Target, ADP-ribose pyrophosphatase from Cytophagales: MEKQVEVTVSAIIFNSKHEVLLCQSSKWNNQWVIPGGHVEYSEKLEDALKREVLEETGLNVRDISIASLQESIDSDSFHQPRHMLFIDYFCNTDEVDVQLNDEADRFEWVD

Starting antibody Fv: VH: EVQLVQSGAEVKKPGESLRISCKGSGYIFKLNYTTWVRQMPGKGLEWMGRILPILSETNYSPSFQGHVTISADKSISTAYLQWSSLKASDTAMYYCARKFVGKIPYLDYWGQGTLVTVSS VL: DIQMTQSPSSLSASVGDRVTITCRASQSIDDDLNWYQQKPGKAPKLLIYAASLLQSGVPSRFSGSGSGTDFTLTISSLQPEDFATYYCQQSYKNVPWTFGQGTKVEIK

Here is the predicted structure of the unmutated complex.
């Protein structure tokens, strides 16, 4: 297996009322979390974000901008088996109907 | 820069009330869980409870349910831990720590701790 | 609640030694395990999350492994600044997200 950098993207989604979408799932330790997932090979970061949000929530998003980036790698390591990038984005949706997939059990729009 | 700054040390007597604080800065406070952790003198770390301020959702360890109250004031980015009636066994160091609403559950930034001493 | 058991409770080792600390969960927790370092008089510091991912700024001599119930923190070459107590913590599904009892590492 080839070594790869794993990249995840997550979305802070605002609706027209400036509320943020949070989802709750047993898959994510029964926490309230933002939607997101892994970037696939040969996939642009923003395309991954749109795909994951659509799959998990049924929402289409726009106005995508970076909120934060966190990198996890071994400092001074000659070995690179675990290399992660975590990218959080701000984005907007004009849609109101949330259709959760199996990633989450509940959702809330919060101010 | 992410910081959690806790209120100063407290010396109290059994039966007194107390509220200690944890002020977050450098991040979106209300989109982060704030977790309280107890460390009794010479002992390990104990997960007490957490709050997610944007939803006002609070969760407690069964060991602390009913004994402490966790709350937050989003307008000043501050979480609180409070007792209505302290016991001598509440003597401990209390830490706050944050967890962003991302999917991986870890406590990445911690406050400096608040020492609470309860003695007659 | 999920019980986390660390072994050993304490150890003494020399600078340069390889140190291994284990953590066992009372049930499967997948890879939802974090490791923290706490030096005397200081707040805990996150070392490793998701069983094996190194937090930014943590020296490469620290590594984590395991999944399910059995987990290991390894320090490949102990340094004087590694004198501390190490805690595992599970973060699997329902709260409370319990800690192990700690492993005190003393430099001989």
């Amino acid at each position: 297996m080839e070594k790869q950098v794993e990249v995840t993207v997550s979305a802070i989604i605002f609706n027209s009322k400036h509320e943020v979408l949070l989802c709750q799932s047993s898959k994510w330790n029964n926490q309230w979390v933002i939607p997101g997932g892994h970037v696939e090979y040969s996939e642009k970061l923003e395309d991954a974000l749109k795909r994951e949000v659509l799959e998990e929530t049924g929402l289409n998003v726009r106005d995508i901008s970076i909120a934060s980036l966190q990198e996890s790698i071994d400092s001074d390591s000659f070995h690179q088996p675990r290399h992660m990038l975590f990218i959080d984005y701000f984005c907007n949706t004009d849609e109101v109907d949330v259709q959760l997939n199996d990633e989450a059990d509940r959702f809330e729009w919060v101010d | 820069e992410v910081q959690l700054v806790q209120s100063g040390a407290e010396v109290k007597k059994p039966g007194e009330s107390l509220r200690i604080s944890c002020k977050g800065s450098g991040y979106i406070f209300k989109l982060n869980y704030t977790t309280w952790v107890r460390q009794m003198p010479g002992k390990g770390l104990e997960w007490m409870g957490r709050i997610l301020p944007i939803l006002s959702e609070t969760n407690y360890s069964p060991s602390f349910q009913g004994h402490v109250t966790i709350s937050a004031d989003k307008s000043i980015s501050t979480a609180y831990l409070q007792w209505s009636s302290l016991k001598a066994s509440d003597t401990a160091m209390y830490y706050c720590a944050r967890k962003f609403v991302g999917k991986i559950p870890y406590l990445d930034y911690w406050g400096q701790g608040t020492l609470v001493t309860v003695s007659s | 609640d999920i019980q986390m058991t660390q072994s050993p409770s304490s150890l003494s080792a020399s600078v340069g030694d390889r140190v291994t600390i284990t953590c066992r969960a009372s049930q499967s927790i997948d890879d939802d395990l974090n490791w923290y370092q706490q030096k005397p008089g200081k707040a805990p510091k996150l070392l490793i999350y998701a069983a094996s991912l190194l937090q930014s700024g943590v020296p490469s001599r620290f590594s984590g492994s395991g999944s399910g119930t059995d987990f290991t923190l390894t320090i490949s070459s102990l340094q004087p600044e590694d004198f501390a107590t190490y805690y595992c913590q599970q973060s699997y599904k329902n709260v409370p997200w319990t800690f192990g009892q700690g492993t005190k590492v003393e430099i001989k």

The site was a largely β-stranded surface with adjoining loops. CDR-H2 lay against target Trp32 and Val110, CDR-H3 reached along Val33 to Gly36, and VL met Asn29, Ser72 and Phe86. Numbering runs sequentially along each chain; binder residues are labelled VH or VL, and unlabelled residues are the target's.

All structures and changes in binding came from computation, not measurement. Each candidate was compared with the parent, the best design up to that point.

## Candidate 1

VH p.Leu52Phe changed a leucine resting on Trp32, and VL p.Tyr49Ser a framework tyrosine that hydrogen-bonded to Ser72 and touched Phe86. Predicted affinity after these mutations was reduced. The phenylalanine added Leu22, but the serine made no lasting contact and VH Ile28 left Phe90. Either mutation could have been responsible.

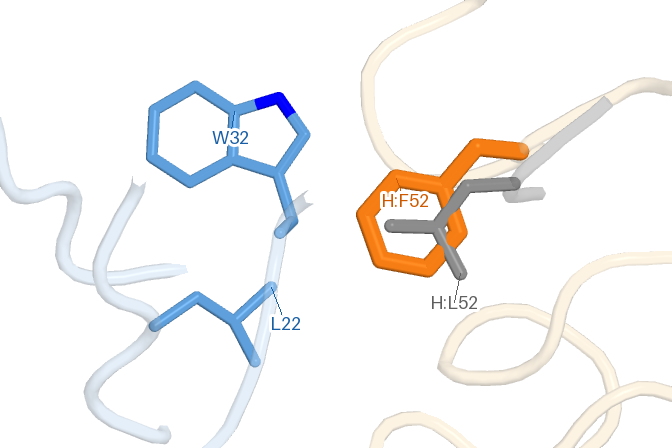
VH p.Leu52Phe near Leu22 and Trp32, with the old side chain gray, the new one orange and target residues blue. Throughout, dashed lines are the polar contacts of just the one model drawn; the text counts only contacts that most of the models share.

## Candidate 2

VH p.Lys103Glu reversed a charge that formed salt bridges with Glu56 and Glu103, while VL p.Ser56Asp changed a residue grazing Glu71. This binder was predicted to underperform the parent. The glutamate bonded to Trp28 and Gln31 instead, the aspartate found no partner, and VH Val101 lost its backbone bond to Ile34. An acid probably suited the two target glutamates poorly.

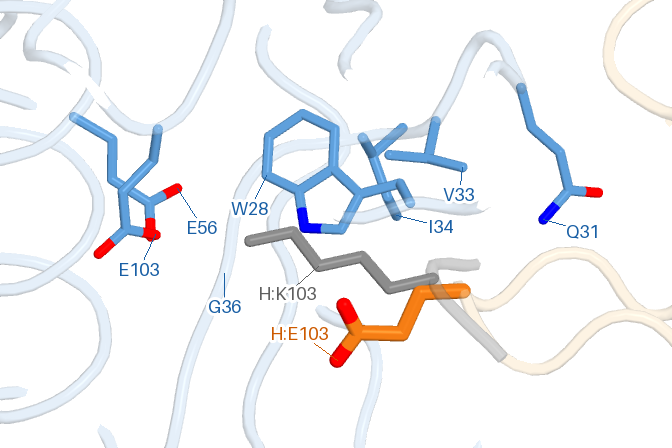
VH p.Lys103Glu with Trp28, Gly36, Glu56 and Glu103.

## Candidate 3

VH p.Gly102Ser altered a glycine that skimmed Gln31 and Val33, and VH p.Tyr106Lys a tyrosine hydrogen-bonded to Gln70. Modelled binding went up, and both were carried forward. The serine brushed Val33 and Ile34, the lysine kept the Gln70 bond, and VL Ser60 gained a backbone bond to Ser75. These modest differences did not clearly explain the gain.

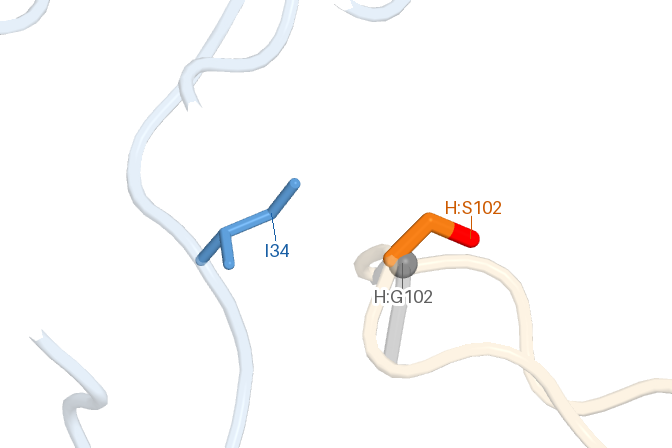
VH p.Gly102Ser beside Ile34.

## Candidate 4

VH p.Ser102Pro replaced that lightly touching serine, and VH p.Pro105Val a proline lying against Asn29. The prediction was that they weakened binding. The new proline met Gln31 and Val33 and the valine kept Asn29, but the binder shifted, giving up contacts with Ile34, Glu108 and Asp111. Relocating a rigid proline may have reshaped CDR-H3.

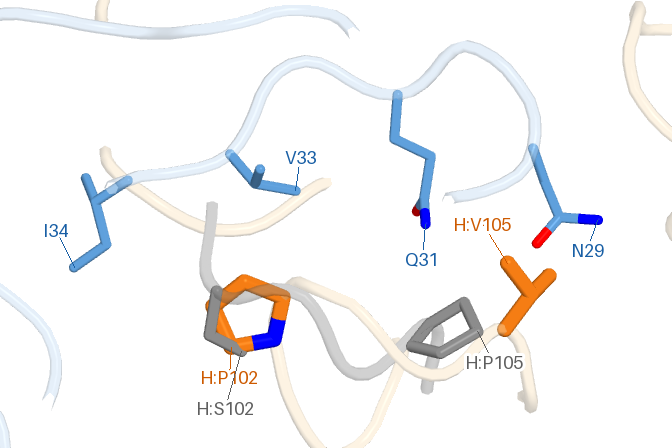
VH p.Ser102Pro and VH p.Pro105Val among Asn29, Gln31, Val33 and Ile34.

## Candidate 5

VH p.Phe100Tyr added a hydroxyl to a ring contacting Ile12, Ile34 and Asp88; VL p.Ser52Thr enlarged a serine just reaching Asp74. The computed consequence was weakened binding. The tyrosine hydrogen-bonded to Asp88 and the threonine to Asp74, but the ring left both isoleucines. The new polar bonds perhaps failed to repay that lost hydrophobic packing.

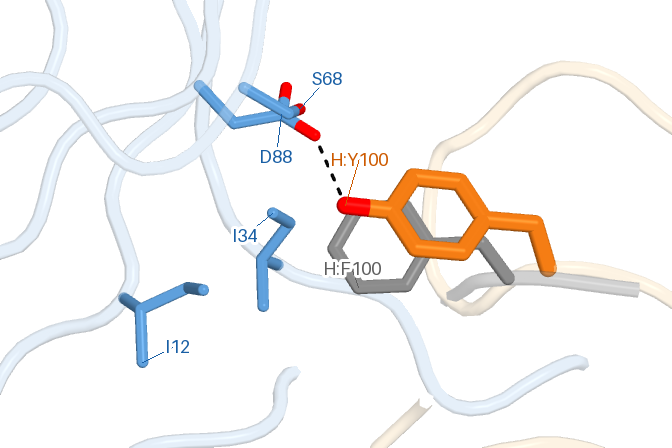
VH p.Phe100Tyr with Ile12, Ile34 and Asp88.

## Candidate 6

VL p.Tyr49Arg replaced the tyrosine on Ser72 and Phe86, and VL p.Leu53Tyr a leucine on Met84. Predicted affinity was essentially unchanged, so the parent stayed. The arginine kept only Phe86, while the new tyrosine spread over Asp74, Arg82 and Met84, hydrogen-bonding to Arg82. Losses elsewhere, including the bond from VH Lys106 to Gln70, may have offset this.

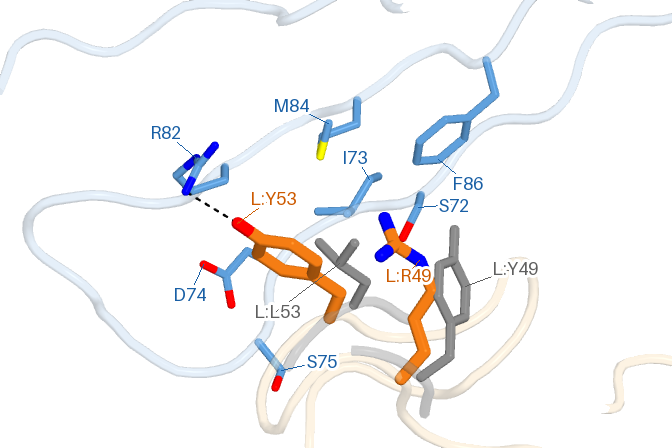
VL p.Tyr49Arg and VL p.Leu53Tyr near Ser72, Asp74, Arg82, Met84 and Phe86.

## Candidate 7

VH p.Pro105Thr and VL p.Asp32Tyr changed two neighbours of Asn29, the proline touching it and the aspartate hydrogen-bonding to it. This binder was expected to roughly match the parent, and was not kept. The threonine made only glancing contact, the tyrosine leaned on Asn29, and VL Lys93 gained a backbone bond there. The exchange apparently came out even.

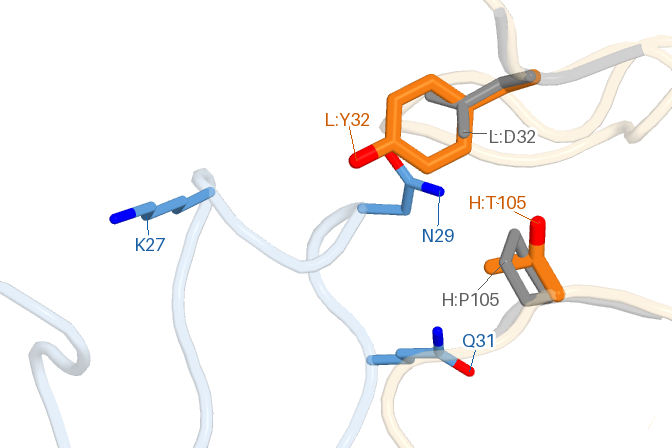
VH p.Pro105Thr and VL p.Asp32Tyr around Lys27, Asn29 and Gln31.

## Candidate 8

VH p.Glu57Asp shortened an acid hydrogen-bonded to Trp32, VL p.Asp32Tyr again replaced the partner of Asn29, and VL p.Val95Leu lengthened a residue without stable contact. Computed binding went up, and all three entered the parent.

The new aspartate rested on Trp32, the tyrosine on Trp28 and the leucine on Asn29. VL Tyr92 also reached Trp28, and VH Arg50 hydrogen-bonded to Asn29, although VH Lys99 left Gln31. Fuller enclosure of the Trp28–Asn29 loop plausibly helped, but the tyrosine had brought no net gain in candidate 7 and could not be credited alone.

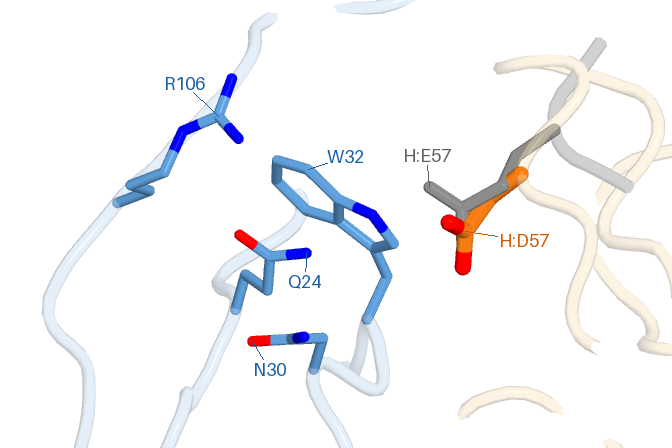
VH p.Glu57Asp near Asn30 and Trp32.

## Candidate 9

VH p.Tyr33Phe removed the hydroxyl from a residue bonded to the Trp32 backbone. VH p.Ile54Leu and VH p.Leu55Phe changed residues that both touched Val110, the first also Asp111 and the second Trp32 and Glu108. The estimate was that they weakened binding greatly. VH Phe33 only lay against Gln31, VH Leu54 lost Asp111, VH Phe55 added Leu22, and VH Arg50 released Asn29. Lost hydrogen bonds were a likely cause, though crowding was also possible.

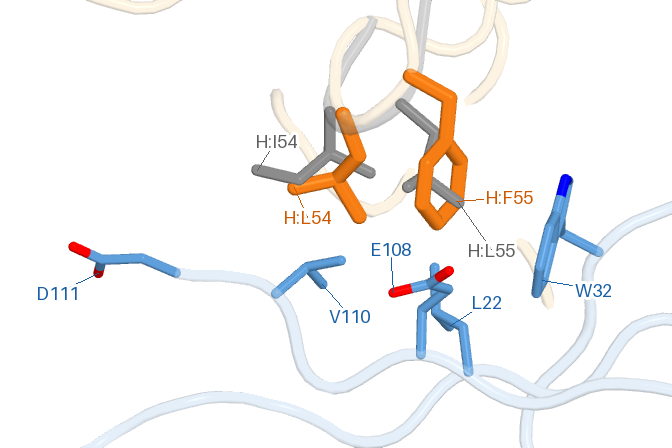
VH p.Ile54Leu and VH p.Leu55Phe against Leu22, Trp32, Val110 and Asp111.

## Candidate 10

VL p.Tyr49Val shrank the side chain on Phe86, and VL p.Lys93Gln neutralized a lysine that touched Trp28 and bonded through its backbone to Asn29. The predicted consequence was preserved binding, and the parent stood. The valine lost contact; the glutamine kept the lysine's interactions and added Lys27. Backbone bonds can survive a side-chain swap, and the tyrosine seemed dispensable here.

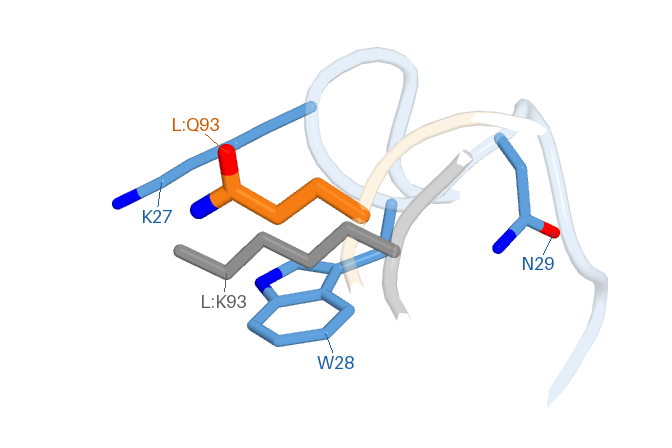
VL p.Lys93Gln beside Lys27, Trp28 and Asn29.

## Candidate 11

VH p.Lys30Thr replaced a lysine hydrogen-bonded to the Asp111 backbone, and VH p.Pro105Asn a proline that by now had no regular partner. Predicted affinity improved, and this became the parent. The threonine made no lasting contact, whereas the asparagine hydrogen-bonded to Gln31 and VH Tyr33 settled against that same residue. Pairing the two amides plausibly helped, though neither mutation was tested alone.

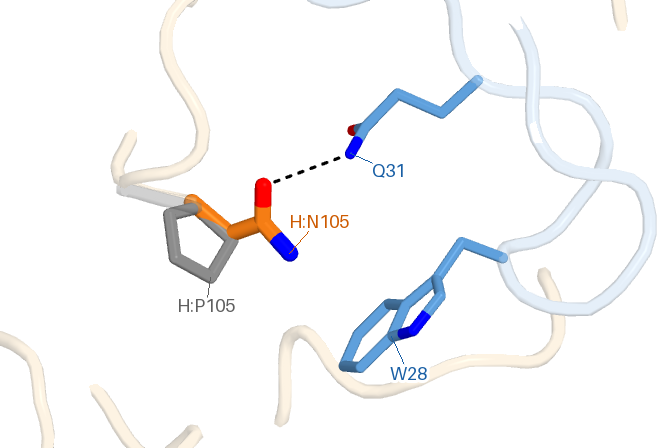
VH p.Pro105Asn with Trp28 and Gln31.

## Candidate 12

VH p.Tyr33Pro removed the tyrosine engaging Gln31 and the Trp32 backbone, and VH p.Leu55Glu charged a position touching Trp32, Glu108 and Val110. This binder was predicted to fall far short of the parent. The proline lost contact, the glutamate sat close to Glu108, and VH Asn105 lost its Gln31 bond. Charge repulsion probably compounded the lost packing.

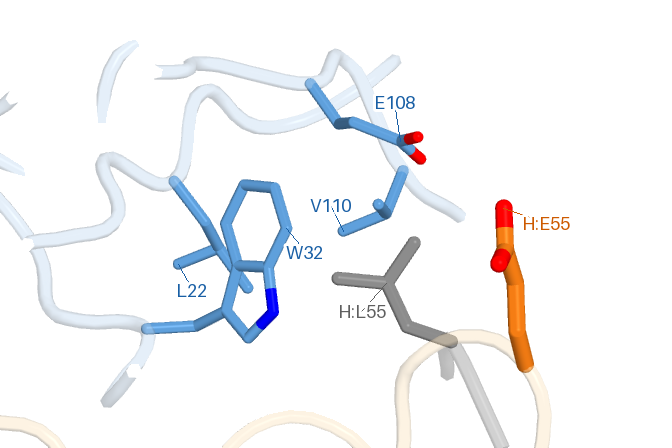
VH p.Leu55Glu near Trp32, Glu108 and Val110.

## Candidate 13

VH p.Asp57Ser changed the residue on Trp32, VH p.Ser102Met one skimming Ser10, Val33 and Ile34, and VL p.Tyr32Leu the ring on Trp28. Modelled binding went down. The new serine hardly reached Trp32, the methionine met Phe86, and the leucine kept Trp28. Thinner cover on the tryptophans or extra bulk in CDR-H3 could have been the cost.

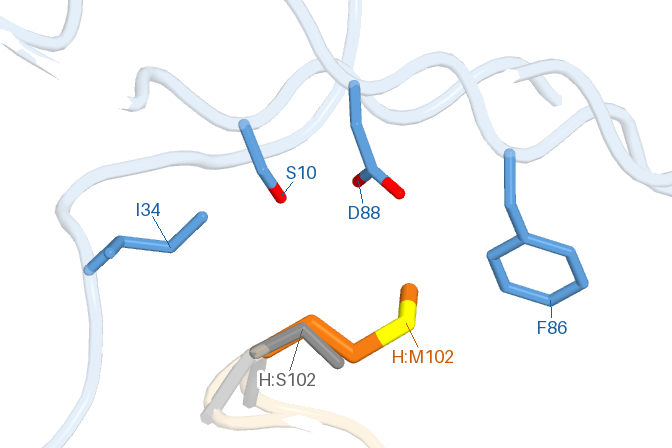
VH p.Ser102Met among Ser10, Ile34 and Phe86.

## Candidate 14

VL p.Leu53Phe enlarged a leucine contacting Ser72, Arg82, Met84 and Phe86; VL p.Leu54Ile changed one whose backbone bonded to Ser72. The expectation was that they left binding about unchanged, and neither was kept. The phenylalanine had the same partners, and the isoleucine retained the bond while adding Asp74. This patch appeared to accept larger side chains without rewarding them.

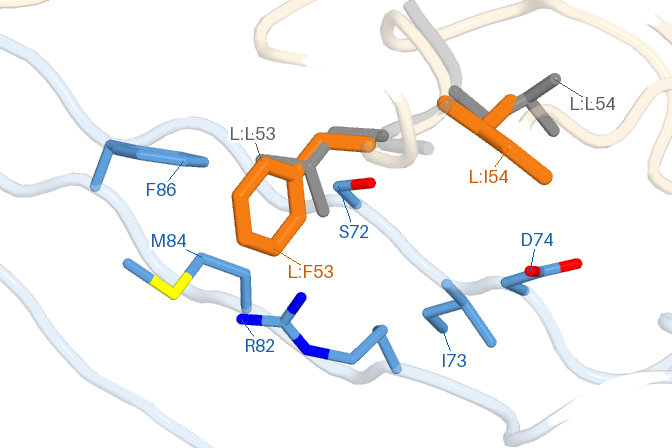
VL p.Leu53Phe and VL p.Leu54Ile near Ser72, Asp74, Arg82, Met84 and Phe86.

## Candidate 15

VH p.Phe100Leu removed the ring lying on Ile34 and Asp88, and VL p.Leu95Val restored the original residue at a position touching Asn29. The computed consequence was weakened binding. The valine still reached Asn29, but the leucine had no stable partner, and bonds to Asn29 and Gln70 lapsed elsewhere. Leucine was probably too short to replace the ring.

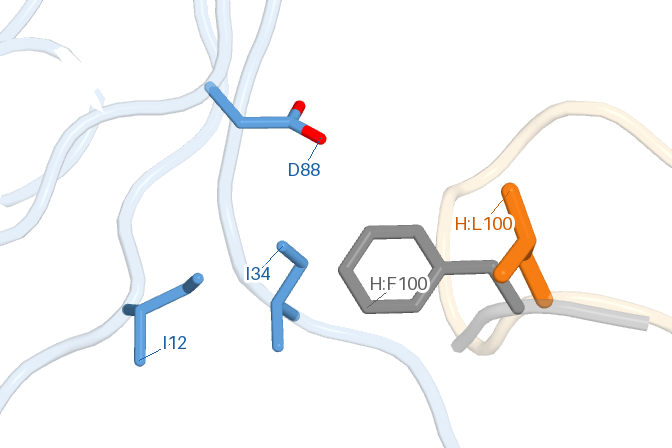
VH p.Phe100Leu with Ile12, Ile34 and Asp88.

## Candidate 16

VH p.Phe100Leu recurred with VH p.Lys103Ile, which replaced the lysine that lay along Val33 and Pro35, bonded to the Gly36 backbone and paired with Glu56 and Glu103. Predicted affinity was sharply reduced. Neither new side chain held a contact. The steeper fall than in candidate 15 suggested that the lysine's reach and charge mattered, consistent with candidate 2.

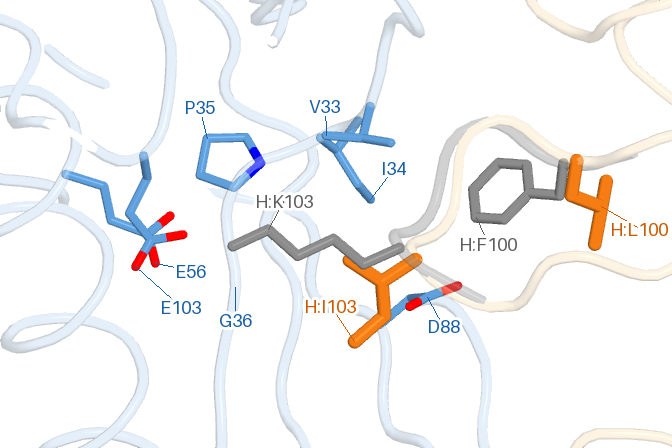
VH p.Phe100Leu and VH p.Lys103Ile near Ile34, Gly36, Glu56, Asp88 and Glu103.

## Candidate 17

VH p.Tyr33Pro again removed the partner of Gln31 and Trp32, this time with VL p.Tyr92Trp, at a ring resting on Trp28. This binder was predicted to underperform the parent. The new tryptophan kept Trp28, leaving the disengaged proline as the likelier cause. The milder drop than in candidate 12 hinted that VH p.Leu55Glu had done additional harm there.

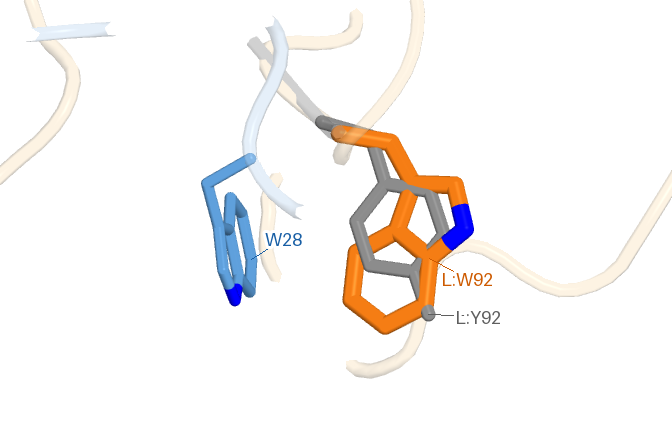
VL p.Tyr92Trp against Trp28.

## Candidate 18

VH p.Tyr33Asp replaced the same tyrosine, and VH p.Leu55Met the leucine on Trp32, Glu108 and Val110. Computed binding went down. The methionine kept those contacts and added Leu22, but the aspartate made none, and VH Arg50 released Asn29. The short acid presumably could not reach the Trp32 backbone.

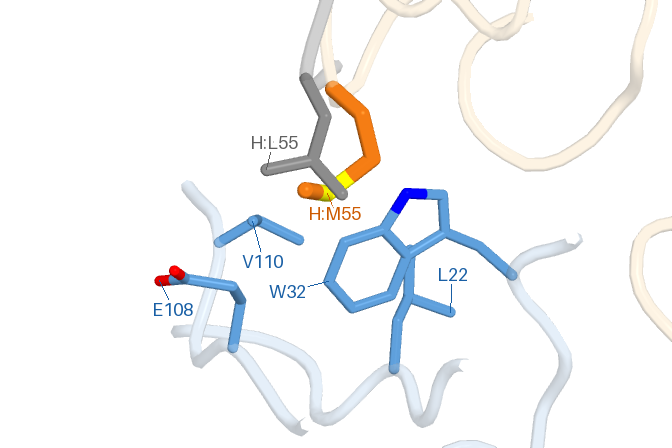
VH p.Leu55Met among Leu22, Trp32, Glu108 and Val110.

## Final design

Candidate 11 was the best overall, with predicted binding far above the start and a confidently modelled interface. It carried VH p.Lys30Thr, p.Glu57Asp, p.Gly102Ser, p.Pro105Asn and p.Tyr106Lys, with VL p.Asp32Tyr and p.Val95Leu.

Final sequence: VH: EVQLVQSGAEVKKPGESLRISCKGSGYIFTLNYTTWVRQMPGKGLEWMGRILPILSDTNYSPSFQGHVTISADKSISTAYLQWSSLKASDTAMYYCARKFVSKINKLDYWGQGTLVTVSS VL: DIQMTQSPSSLSASVGDRVTITCRASQSIDDYLNWYQQKPGKAPKLLIYAASLLQSGVPSRFSGSGSGTDFTLTISSLQPEDFATYYCQQSYKNLPWTFGQGTKVEIK

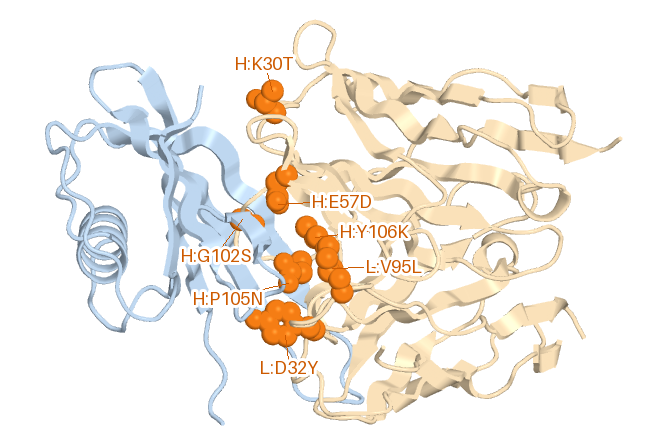
The final complex, with the target pale blue, the binder pale orange and side chains differing from the start as orange spheres.

## What the target wanted

Mutations always came in groups, so individual preferences remained inferences. The predictions favored a long cation at VH Lys103 for Glu56 and Glu103, a nonpolar ring at VH Phe100 for Ile34, and a ring with a hydroxyl at VH Tyr33 for Gln31 and the Trp32 backbone. Every candidate replacing one of these lost predicted affinity.

They also favored aliphatic VH Leu52, Ile54 and Leu55 over Trp32 and Val110, a small residue at VH 102, and an amide at VH 105 facing Gln31. The target's Trp28–Asn29 loop suited packing from VL Tyr32, Tyr92 and Leu95, with hydrogen bonds from VH Arg50. VL positions 49, 53, 54 and 93 tolerated some change without net gain.

The models argued against acids facing Glu56, Glu103 or Glu108, against proline or methionine at VH 102, and against trading hydrophobic packing on Ile34 for a polar bond.